Substitutions in a nanobody against a DUF2750 domain-containing protein

The nanobody covers a patch of the target, a DUF2750 domain-containing protein, where a helical face meets neighboring strands and loops. This surface mixes nonpolar side chains with charged ones.

Target sequence: MSTVEIEVANFYREVAQTQTIWSIKDDVGFPAPIGGKGKRAMPFWSSKARAAEEIANVPSFKGFEPVAIAWDVFTQQMLPGMERDGLLAGVNWSSITAVSVDVTPSELKASVEQAVQQ

Starting nanobody: QVQLQESGGGTVQPGGSLKLSCSAAPERSFSGKGVGWFRQAPGQEREFVAGIGGYTGNTYYADSVKGRFTISRDNAMNAVYLQMNSVKAEDTAVYYCAASFFGFFYSDPEDYDYWGQGTQVTVSS

Predicted starting complex, target first:
Amino acid sequence: MSTVEIEVANFYREVAQTQTIWSIKDDVGFPAPIGGKGKRAMPFWSSKARAAEEIANVPSFKGFEPVAIAWDVFTQQMLPGMERDGLLAGVNWSSITAVSVDVTPSELKASVEQAVQQ
Amino acid sequence: QVQLQESGGGTVQPGGSLKLSCSAAPERSFSGKGVGWFRQAPGQEREFVAGIGGYTGNTYYADSVKGRFTISRDNAMNAVYLQMNSVKAEDTAVYYCAASFFGFFYSDPEDYDYWGQGTQVTVSS
């Protein structure tokens, strides 16, 4: 499996296991840069360490800090807003390992929930 | 913490125009955040007026103001504006801007976490 495939699989498994999804936030809110598909994507990570590493390596993330989001908060509060705004969700983005996968919020939810049912 | 402040309220004649501003402090720009404008007349609940999505910039309007009010964002000024045209007596209210913790637009005031202090708009001849 490629590094990308491994990191995407780890994302779903780790979020399912911890019931926690990580993003980054500054004083005003969450970032949603334009991703490789030309659509805005809000980034998420399966661990604090992954989020912190990307903050350290991406100059435009200066001033952001990792934030833990409970899975039920994500699905009930963030996901509907992301869908309304037409945002994608970034999955374990890493400038170091070149992970830049974006998925729909519904696809992210379905994949995490499938991993729970193991 | 996000702190919101409205400005631009005042007295305006029926059929006139007024421009309200909403600003946030402290502000670090990555993209604008979603803002909802709400209003409250004496003895009434807060009602939705207009909103702008922070991530995509889509705009939303209550039927009562559609075609008369315009919401816009100026990222360079870190501000959201409500241009009120063709104002009517029923537009008299305290106007509030609001933002949610996650930065999305919502039409329900209960979905917002940060509120400004409000600015009075009075439509009178």

The helical part includes the target's Val73, Gln77, Met78, Gly81, Met82, Arg84 and Asp85. Strands supply Lys25, Met42 and Ile69, and loops supply Asp27, Phe30, Ala32, Arg40 and Leu87. Numbering runs sequentially along each chain and follows no antibody scheme.

All structures and outcomes here come from computation, with no affinity measured. Every substitution is in the nanobody, and each variant is compared with the parent sequence, meaning the best design so far.

1. What's the binding verdict on Phe30His + Phe101Leu + Tyr106Thr? The nanobody's Phe30, in CDR1, has no lasting target contact. In CDR3, Phe101 grazes the target's Lys25, and Tyr106 hydrogen-bonds to the backbone of its Gln77. The verdict is unfavorable, with weaker binding predicted. The variant cannot be placed reliably on the target. Threonine may be too short to make tyrosine's hydrogen bond, but the loss cannot be assigned to any one substitution.

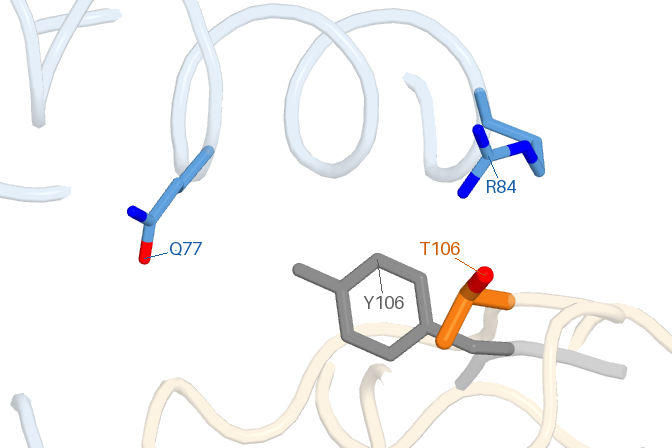
Tyr106Thr near target Gln77 and Arg84, with the old side chain gray, the new one orange and target residues blue. Only one of the repeated predictions is pictured each time, with dashes for its possible hydrogen bonds; some don't hold up in repeat predictions, and the text doesn't count them.

2. Should Phe104Lys, which replaces a CDR3 ring nestled among the target's Met42, Met78, Gly81, Met82 and Leu87, bind worse than the parent sequence? Yes, it is predicted to bind far worse. No dependable binding arrangement emerges. The likely reason is that this nonpolar pocket suits a flat, oily ring and offers little to compensate for burying lysine's charge.

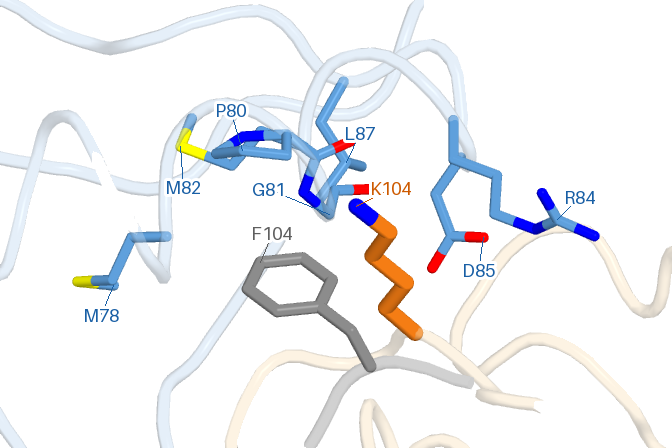
Phe104Lys laid onto the earlier design's pose, with target Met78, Gly81, Met82 and Leu87.

3. Is binding tighter or looser after Gly53Gln, at a CDR2 glycine that just brushes the target's Asp85? Much looser, by prediction. The variant's position on the target is uncertain, so contacts cannot explain the result. Glutamine may simply be too long for the space available beside Asp85.

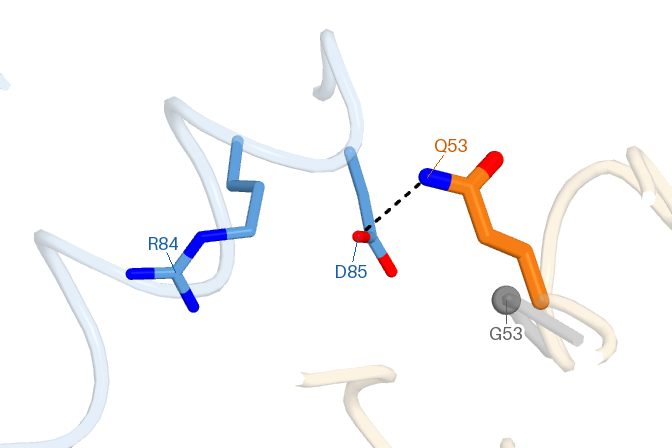
Gly53Gln with target Arg84 and Asp85.

4. What's the verdict on Phe30Val + Phe102Val + Phe105Glu? The nanobody's Phe30 holds no steady contact. In CDR3, Phe102 rests against the target's own Phe30, Val73, Gln77 and Met78, while Phe105 lies against its Arg84. The prediction is strongly unfavorable, with much weaker binding. No trustworthy complex is found, even though glutamate could in principle pair with Arg84. Lost nonpolar contact at position 102 is a plausible contributor, but this variant does not separate the substitutions.

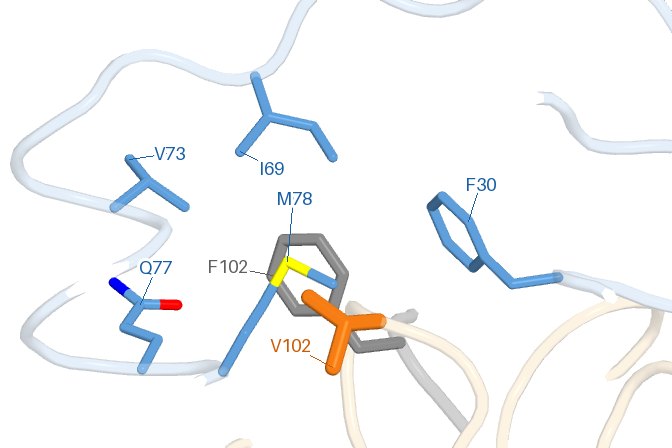
Phe102Val with target Phe30, Ile69, Val73, Gln77 and Met78.

5. Should Phe105Leu, which removes the ring lying against the target's Arg84, bind worse than the parent sequence? No, it is expected to bind about the same, and the parent sequence stays. Leucine makes only a glancing contact with Arg84. Aromatic rings often interact well with arginine, but this one apparently adds little.

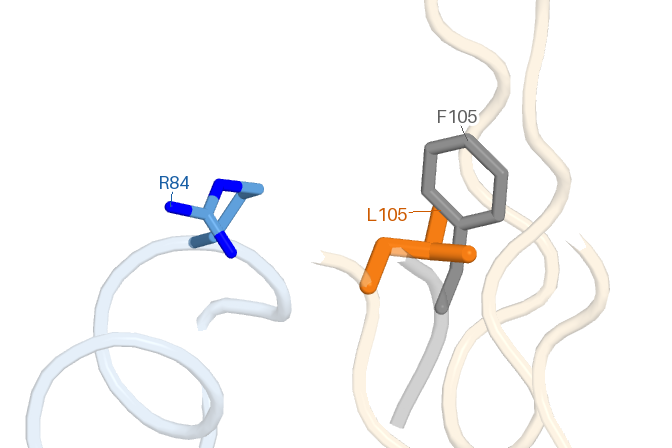
Phe105Leu beside target Arg84.

6. Tighter or looser after Phe104Asp, in the pocket where phenylalanine meets the target's Met42, Met78, Gly81, Met82 and Leu87? Far looser, according to the prediction. The model settles on no reliable placement. Aspartate is short and costly to strip of water, so it probably neither fills the pocket nor tolerates burial. A negative charge fares as poorly here as a positive one.

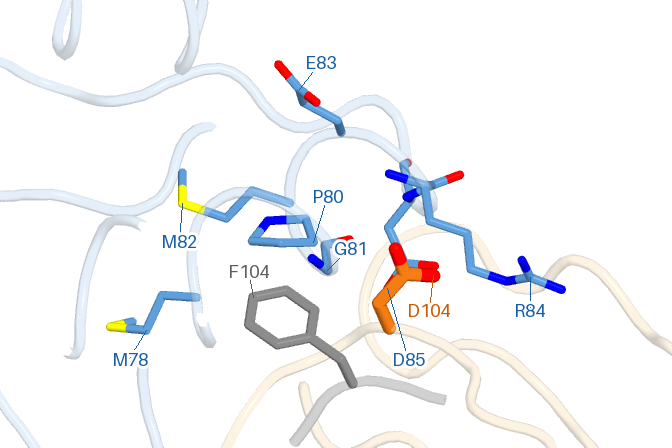
Phe104Asp laid onto the earlier design's pose, with target Met78, Gly81, Met82 and Asp85.

7. What's the verdict on Phe102Val alone, which replaces the ring touching the target's Phe30, Val73, Gln77 and Met78? Unfavorable: predicted binding is weaker. Again the complex is poorly defined. Valine is nonpolar too, so the inference is that this site needs the reach and broad face of a larger side chain. This substitution could explain part of the larger loss in variant 4.

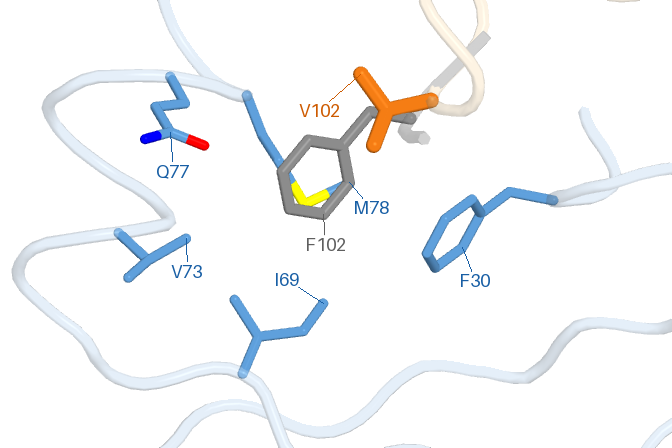
Phe102Val on its own, with target Phe30, Ile69, Val73, Gln77 and Met78.

8. Should Phe30Ala, at a CDR1 position with no consistent target contact, bind worse than the parent sequence? No, predicted binding is about the same, and the substitution is not kept. Alanine also stays clear of the target. In CDR2, Gly54 gains a backbone hydrogen bond to the target's Asp85 and Tyr55 settles against that residue, with no net benefit. The nanobody's Phe30 ring seems dispensable for this interface.

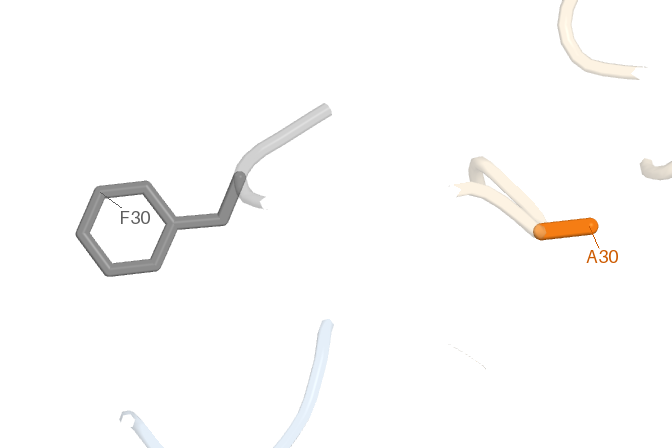
Phe30Ala, with the old binder laid onto the new pose and no target residue close enough to draw.

9. Tighter or looser after Tyr60Asp, at a CDR2 tyrosine that leans on the target's Arg84? Tighter, by prediction, and this variant becomes the parent sequence. Asp60 itself only skims Arg84. Nearby, the nanobody's Asn58 gains a hydrogen bond to the Arg84 backbone, and both Asn58 and Tyr55 come to rest against the target's Asp85. A smaller side chain may let CDR2 sit closer, and its negative charge may suit the neighboring arginine.

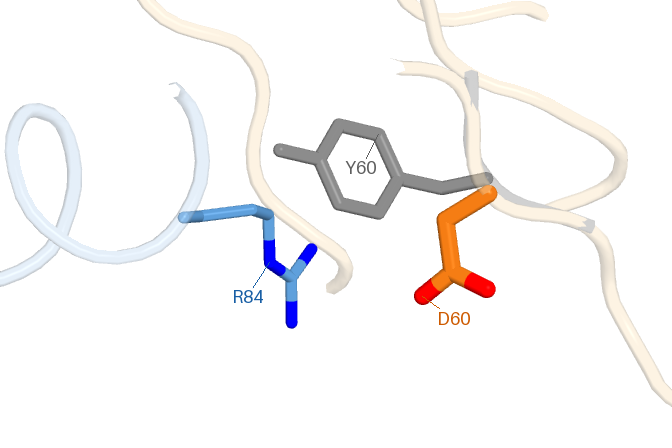
Tyr60Asp beside target Arg84, with the old binder laid onto the new pose.

10. What's the verdict on Phe105Ile, which replaces the CDR3 ring against the target's Arg84 now that Asp60 is present? Strongly favorable: much stronger binding is predicted, and Ile105 joins Asp60 in the parent sequence. Isoleucine hardly meets Arg84, but Asp60 now presses against it, and Asn58 hydrogen-bonds to the target's Asp85. The nanobody's Tyr55 and Thr56 give up hydrogen bonds to Asp85, and Tyr55 no longer rests on it. Removing the ring may give Asp60 better access to the arginine. Leucine made no real difference here, but it was tried alongside Tyr60, so either the background or isoleucine's shape could matter.

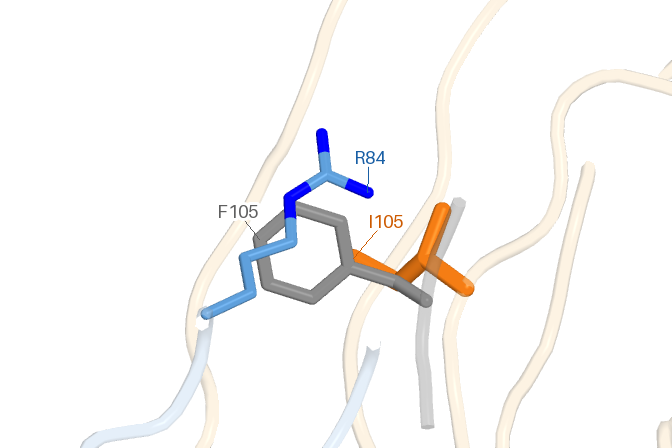
Phe105Ile beside target Arg84.

11. Should Ser29Gly + Asp60Ser + Phe104Trp bind worse than the parent sequence, in which CDR1's Ser29 has no stable contact, Asp60 forms a salt bridge with the target's Arg84, and Phe104 sits among its Met78, Gly81, Met82 and Leu87? Yes, the prediction is far worse. The variant has no well-defined placement. Serine cannot keep the salt bridge, tryptophan may overfill the pocket, and glycine may loosen CDR1, but their effects cannot be told apart.

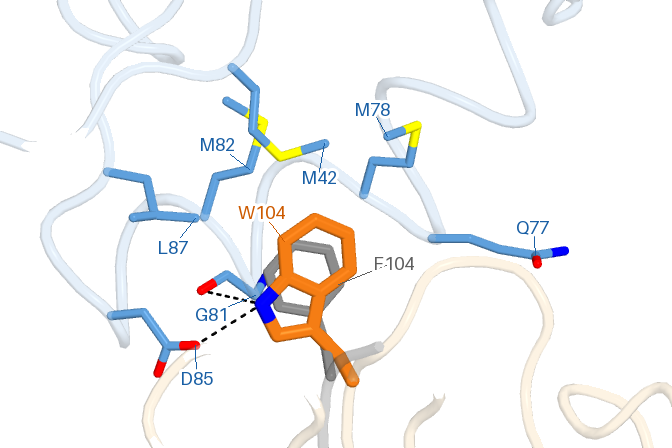
Phe104Trp with target Met42, Met78, Gly81, Met82 and Leu87.

12. Tighter or looser after Tyr55Arg, at the CDR2 ring that lies on the target's Ala32, Met42 and Leu87? Much looser, as computed. No convincing complex results. Arginine probably covers this nonpolar patch poorly, and it would bring a positive charge near the target's Arg40.

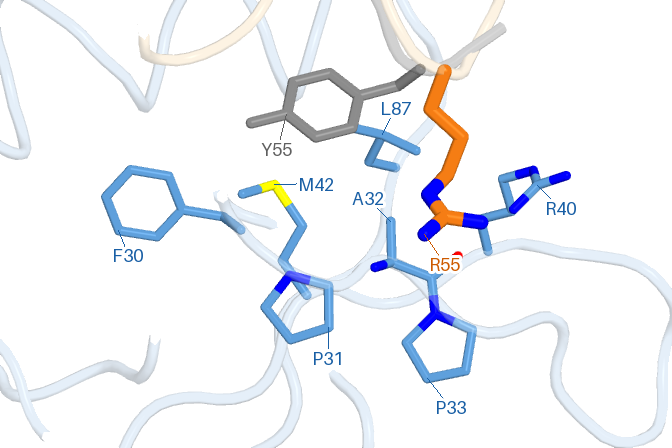
Tyr55Arg laid onto the earlier design's pose, with target Ala32, Arg40, Met42 and Leu87.

13. What's the verdict on Thr56Arg + Asn58His + Ile105Trp? In CDR2, Thr56 lightly touches the target's Arg40, Asp85 and Leu87, and Asn58 hydrogen-bonds to Asp85. In CDR3, Ile105 grazes the target's Arg84. The verdict is strongly unfavorable, with much weaker binding predicted. Arg56 lies against Asp85 and hydrogen-bonds to its backbone, while Trp105 lies against Arg84 and bonds to it through its own backbone. The nanobody's Tyr55 gains hydrogen bonds to the target's Phe30 and Arg40. However, His58 only brushes Arg84 and Asp85, and Asp60 loses its close fit against Arg84. Those losses may outweigh the gains, though no single cause is isolated.

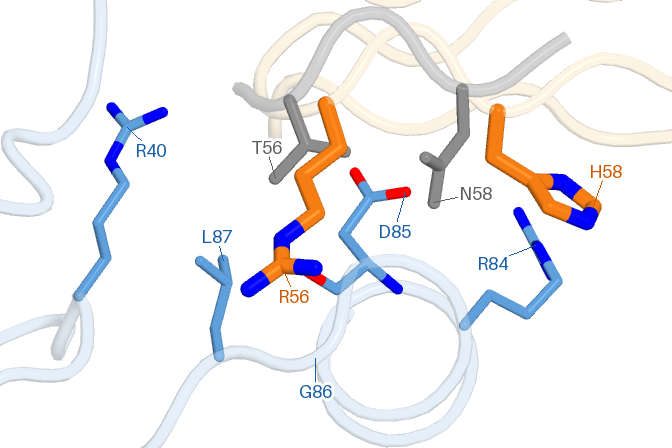
Thr56Arg + Asn58His with target Arg40, Arg84, Asp85 and Leu87.

14. Should Thr56Arg alone, replacing the threonine in light contact with the target's Arg40, Asp85 and Leu87, bind worse than the parent sequence? Yes, it is expected to bind far worse. Arginine again rests on Asp85 and hydrogen-bonds to its backbone, without forming a salt bridge. These contacts do not explain the loss, though crowding or repulsion from Arg40 might. This substitution could by itself account for the outcome of variant 13.

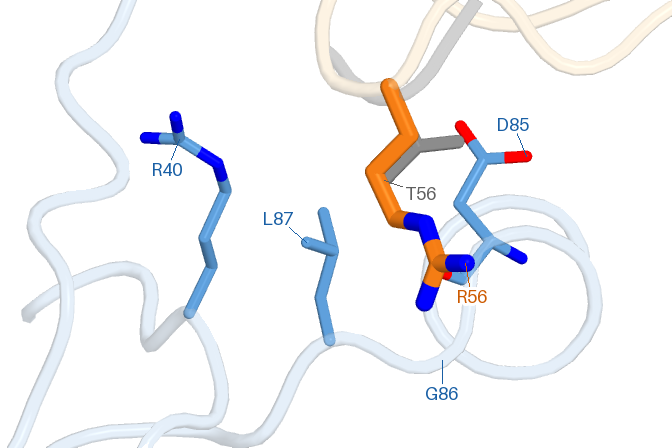
Thr56Arg with target Arg40, Asp85, Gly86 and Leu87.

15. Tighter or looser after Phe104Gln, where the ring is surrounded by the target's Met78, Gly81, Met82 and Leu87? Far looser, in the prediction. The nanobody's placement becomes unreliable. Glutamine is neutral, so charge cannot be the whole problem at this position. Its amide needs hydrogen-bond partners that the pocket probably lacks.

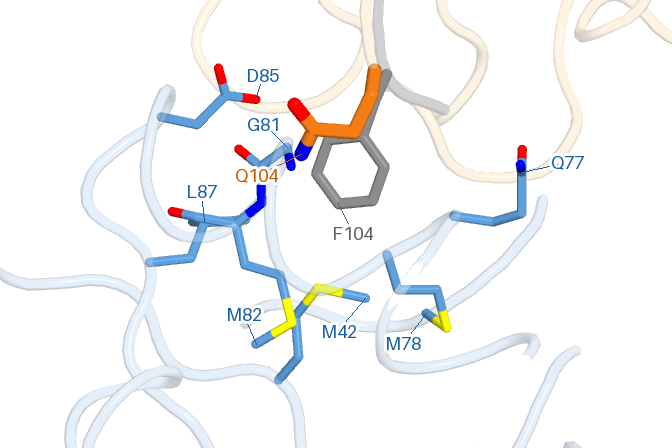
Phe104Gln laid onto the earlier design's pose, with target Met42, Met78, Gly81, Met82 and Leu87.

16. What's the verdict on Phe104Asn, which replaces the same ring against the target's Met78, Gly81, Met82 and Leu87? Strongly unfavorable, with much weaker binding expected. No clear bound arrangement appears. Asparagine is as polar as glutamine and shorter, so it likely leaves the pocket underfilled as well.

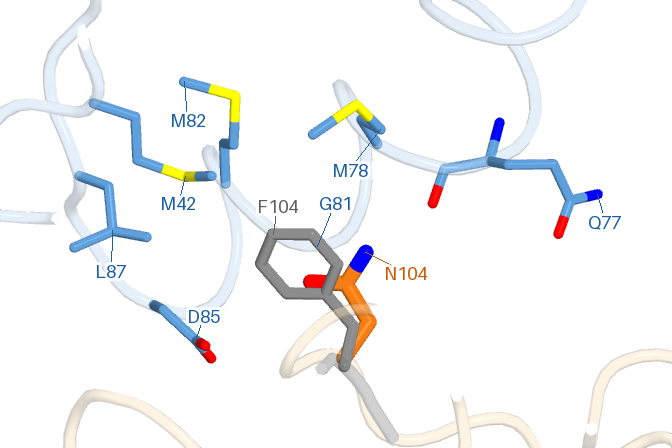
Phe104Asn laid onto the earlier design's pose, with target Met42, Met78, Gly81, Met82 and Leu87.

17. Should Arg28Asn + Gly53Ser + Phe101Tyr bind worse than the parent sequence? There, CDR1's Arg28 only skims the target's Asp27, Gly53 has no persistent contact, and Phe101 lies against the target's Lys25 and Phe30. No, it is predicted to bind better, and all three substitutions are kept. Asn28 makes no regular contact, Ser53 hydrogen-bonds to the target's Asp85, and Tyr101 retains phenylalanine's partners. The nanobody's Thr56 now rests on Asp85 and hydrogen-bonds to it, and the Tyr55 backbone bonds to the target's Arg40. Serine may fit where glutamine was too long, helping to gather polar groups around Asp85, but the credit belongs to the set as a whole.

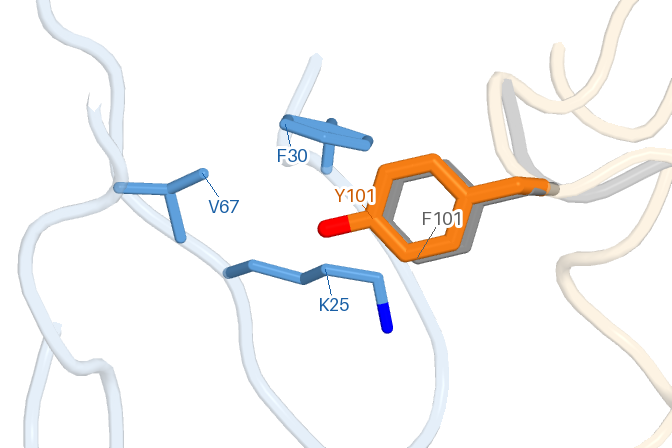
Phe101Tyr with target Lys25, Phe30 and Val67.

The best design overall is variant 17, which carries Arg28Asn + Gly53Ser + Tyr60Asp + Phe101Tyr + Phe105Ile. It is predicted to bind far better than the starting nanobody, and its interface is modelled with confidence.

Final nanobody: QVQLQESGGGTVQPGGSLKLSCSAAPENSFSGKGVGWFRQAPGQEREFVAGISGYTGNTDYADSVKGRFTISRDNAMNAVYLQMNSVKAEDTAVYYCAASYFGFIYSDPEDYDYWGQGTQVTVSS

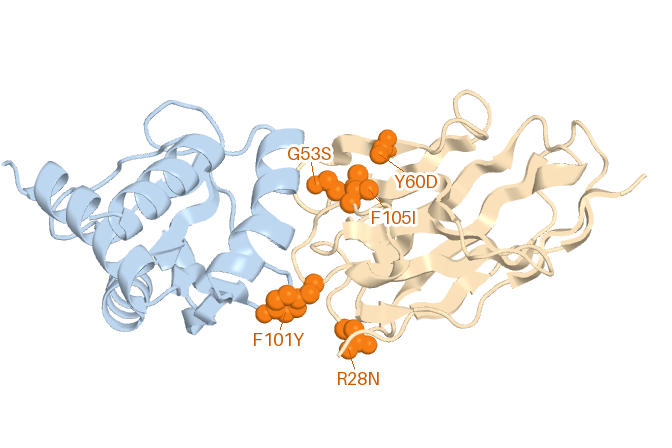
The whole final complex, with the target pale blue, the nanobody pale orange and side chains that differ from the start as orange spheres.

What does this target want from a binder? The predictions favor aromatic side chains over its nonpolar surface. The nanobody's Phe104 fills the pocket of Met42, Met78, Gly81, Met82 and Leu87, its Phe102 covers the target's Phe30, Ile69, Val73, Gln77 and Met78, and its Tyr55 lies over the target's Phe30, Ala32, Met42 and Leu87. The nanobody's Tyr101 and Tyr106 add contacts with the target's Lys25 and Phe30, and with its Gln77, respectively, though neither position is tested alone.

Around the target's Arg84 and Asp85, the predictions favor compact side chains. The nanobody's Ser53, Thr56 and Asn58 hydrogen-bond to Asp85. Aspartate at position 60 and isoleucine at 105 each improve on an aromatic ring, although in the final model Asp60 is not among the steady contacts and Ile105 holds Arg84 through its backbone.

The predictions argue against charged or polar residues at nanobody position 104, a small side chain such as valine at 102, arginine at 55 or 56, and glutamine at 53. A new contact is not in itself a reason to keep a substitution, since a variant can gain hydrogen bonds and still be predicted to bind much worse.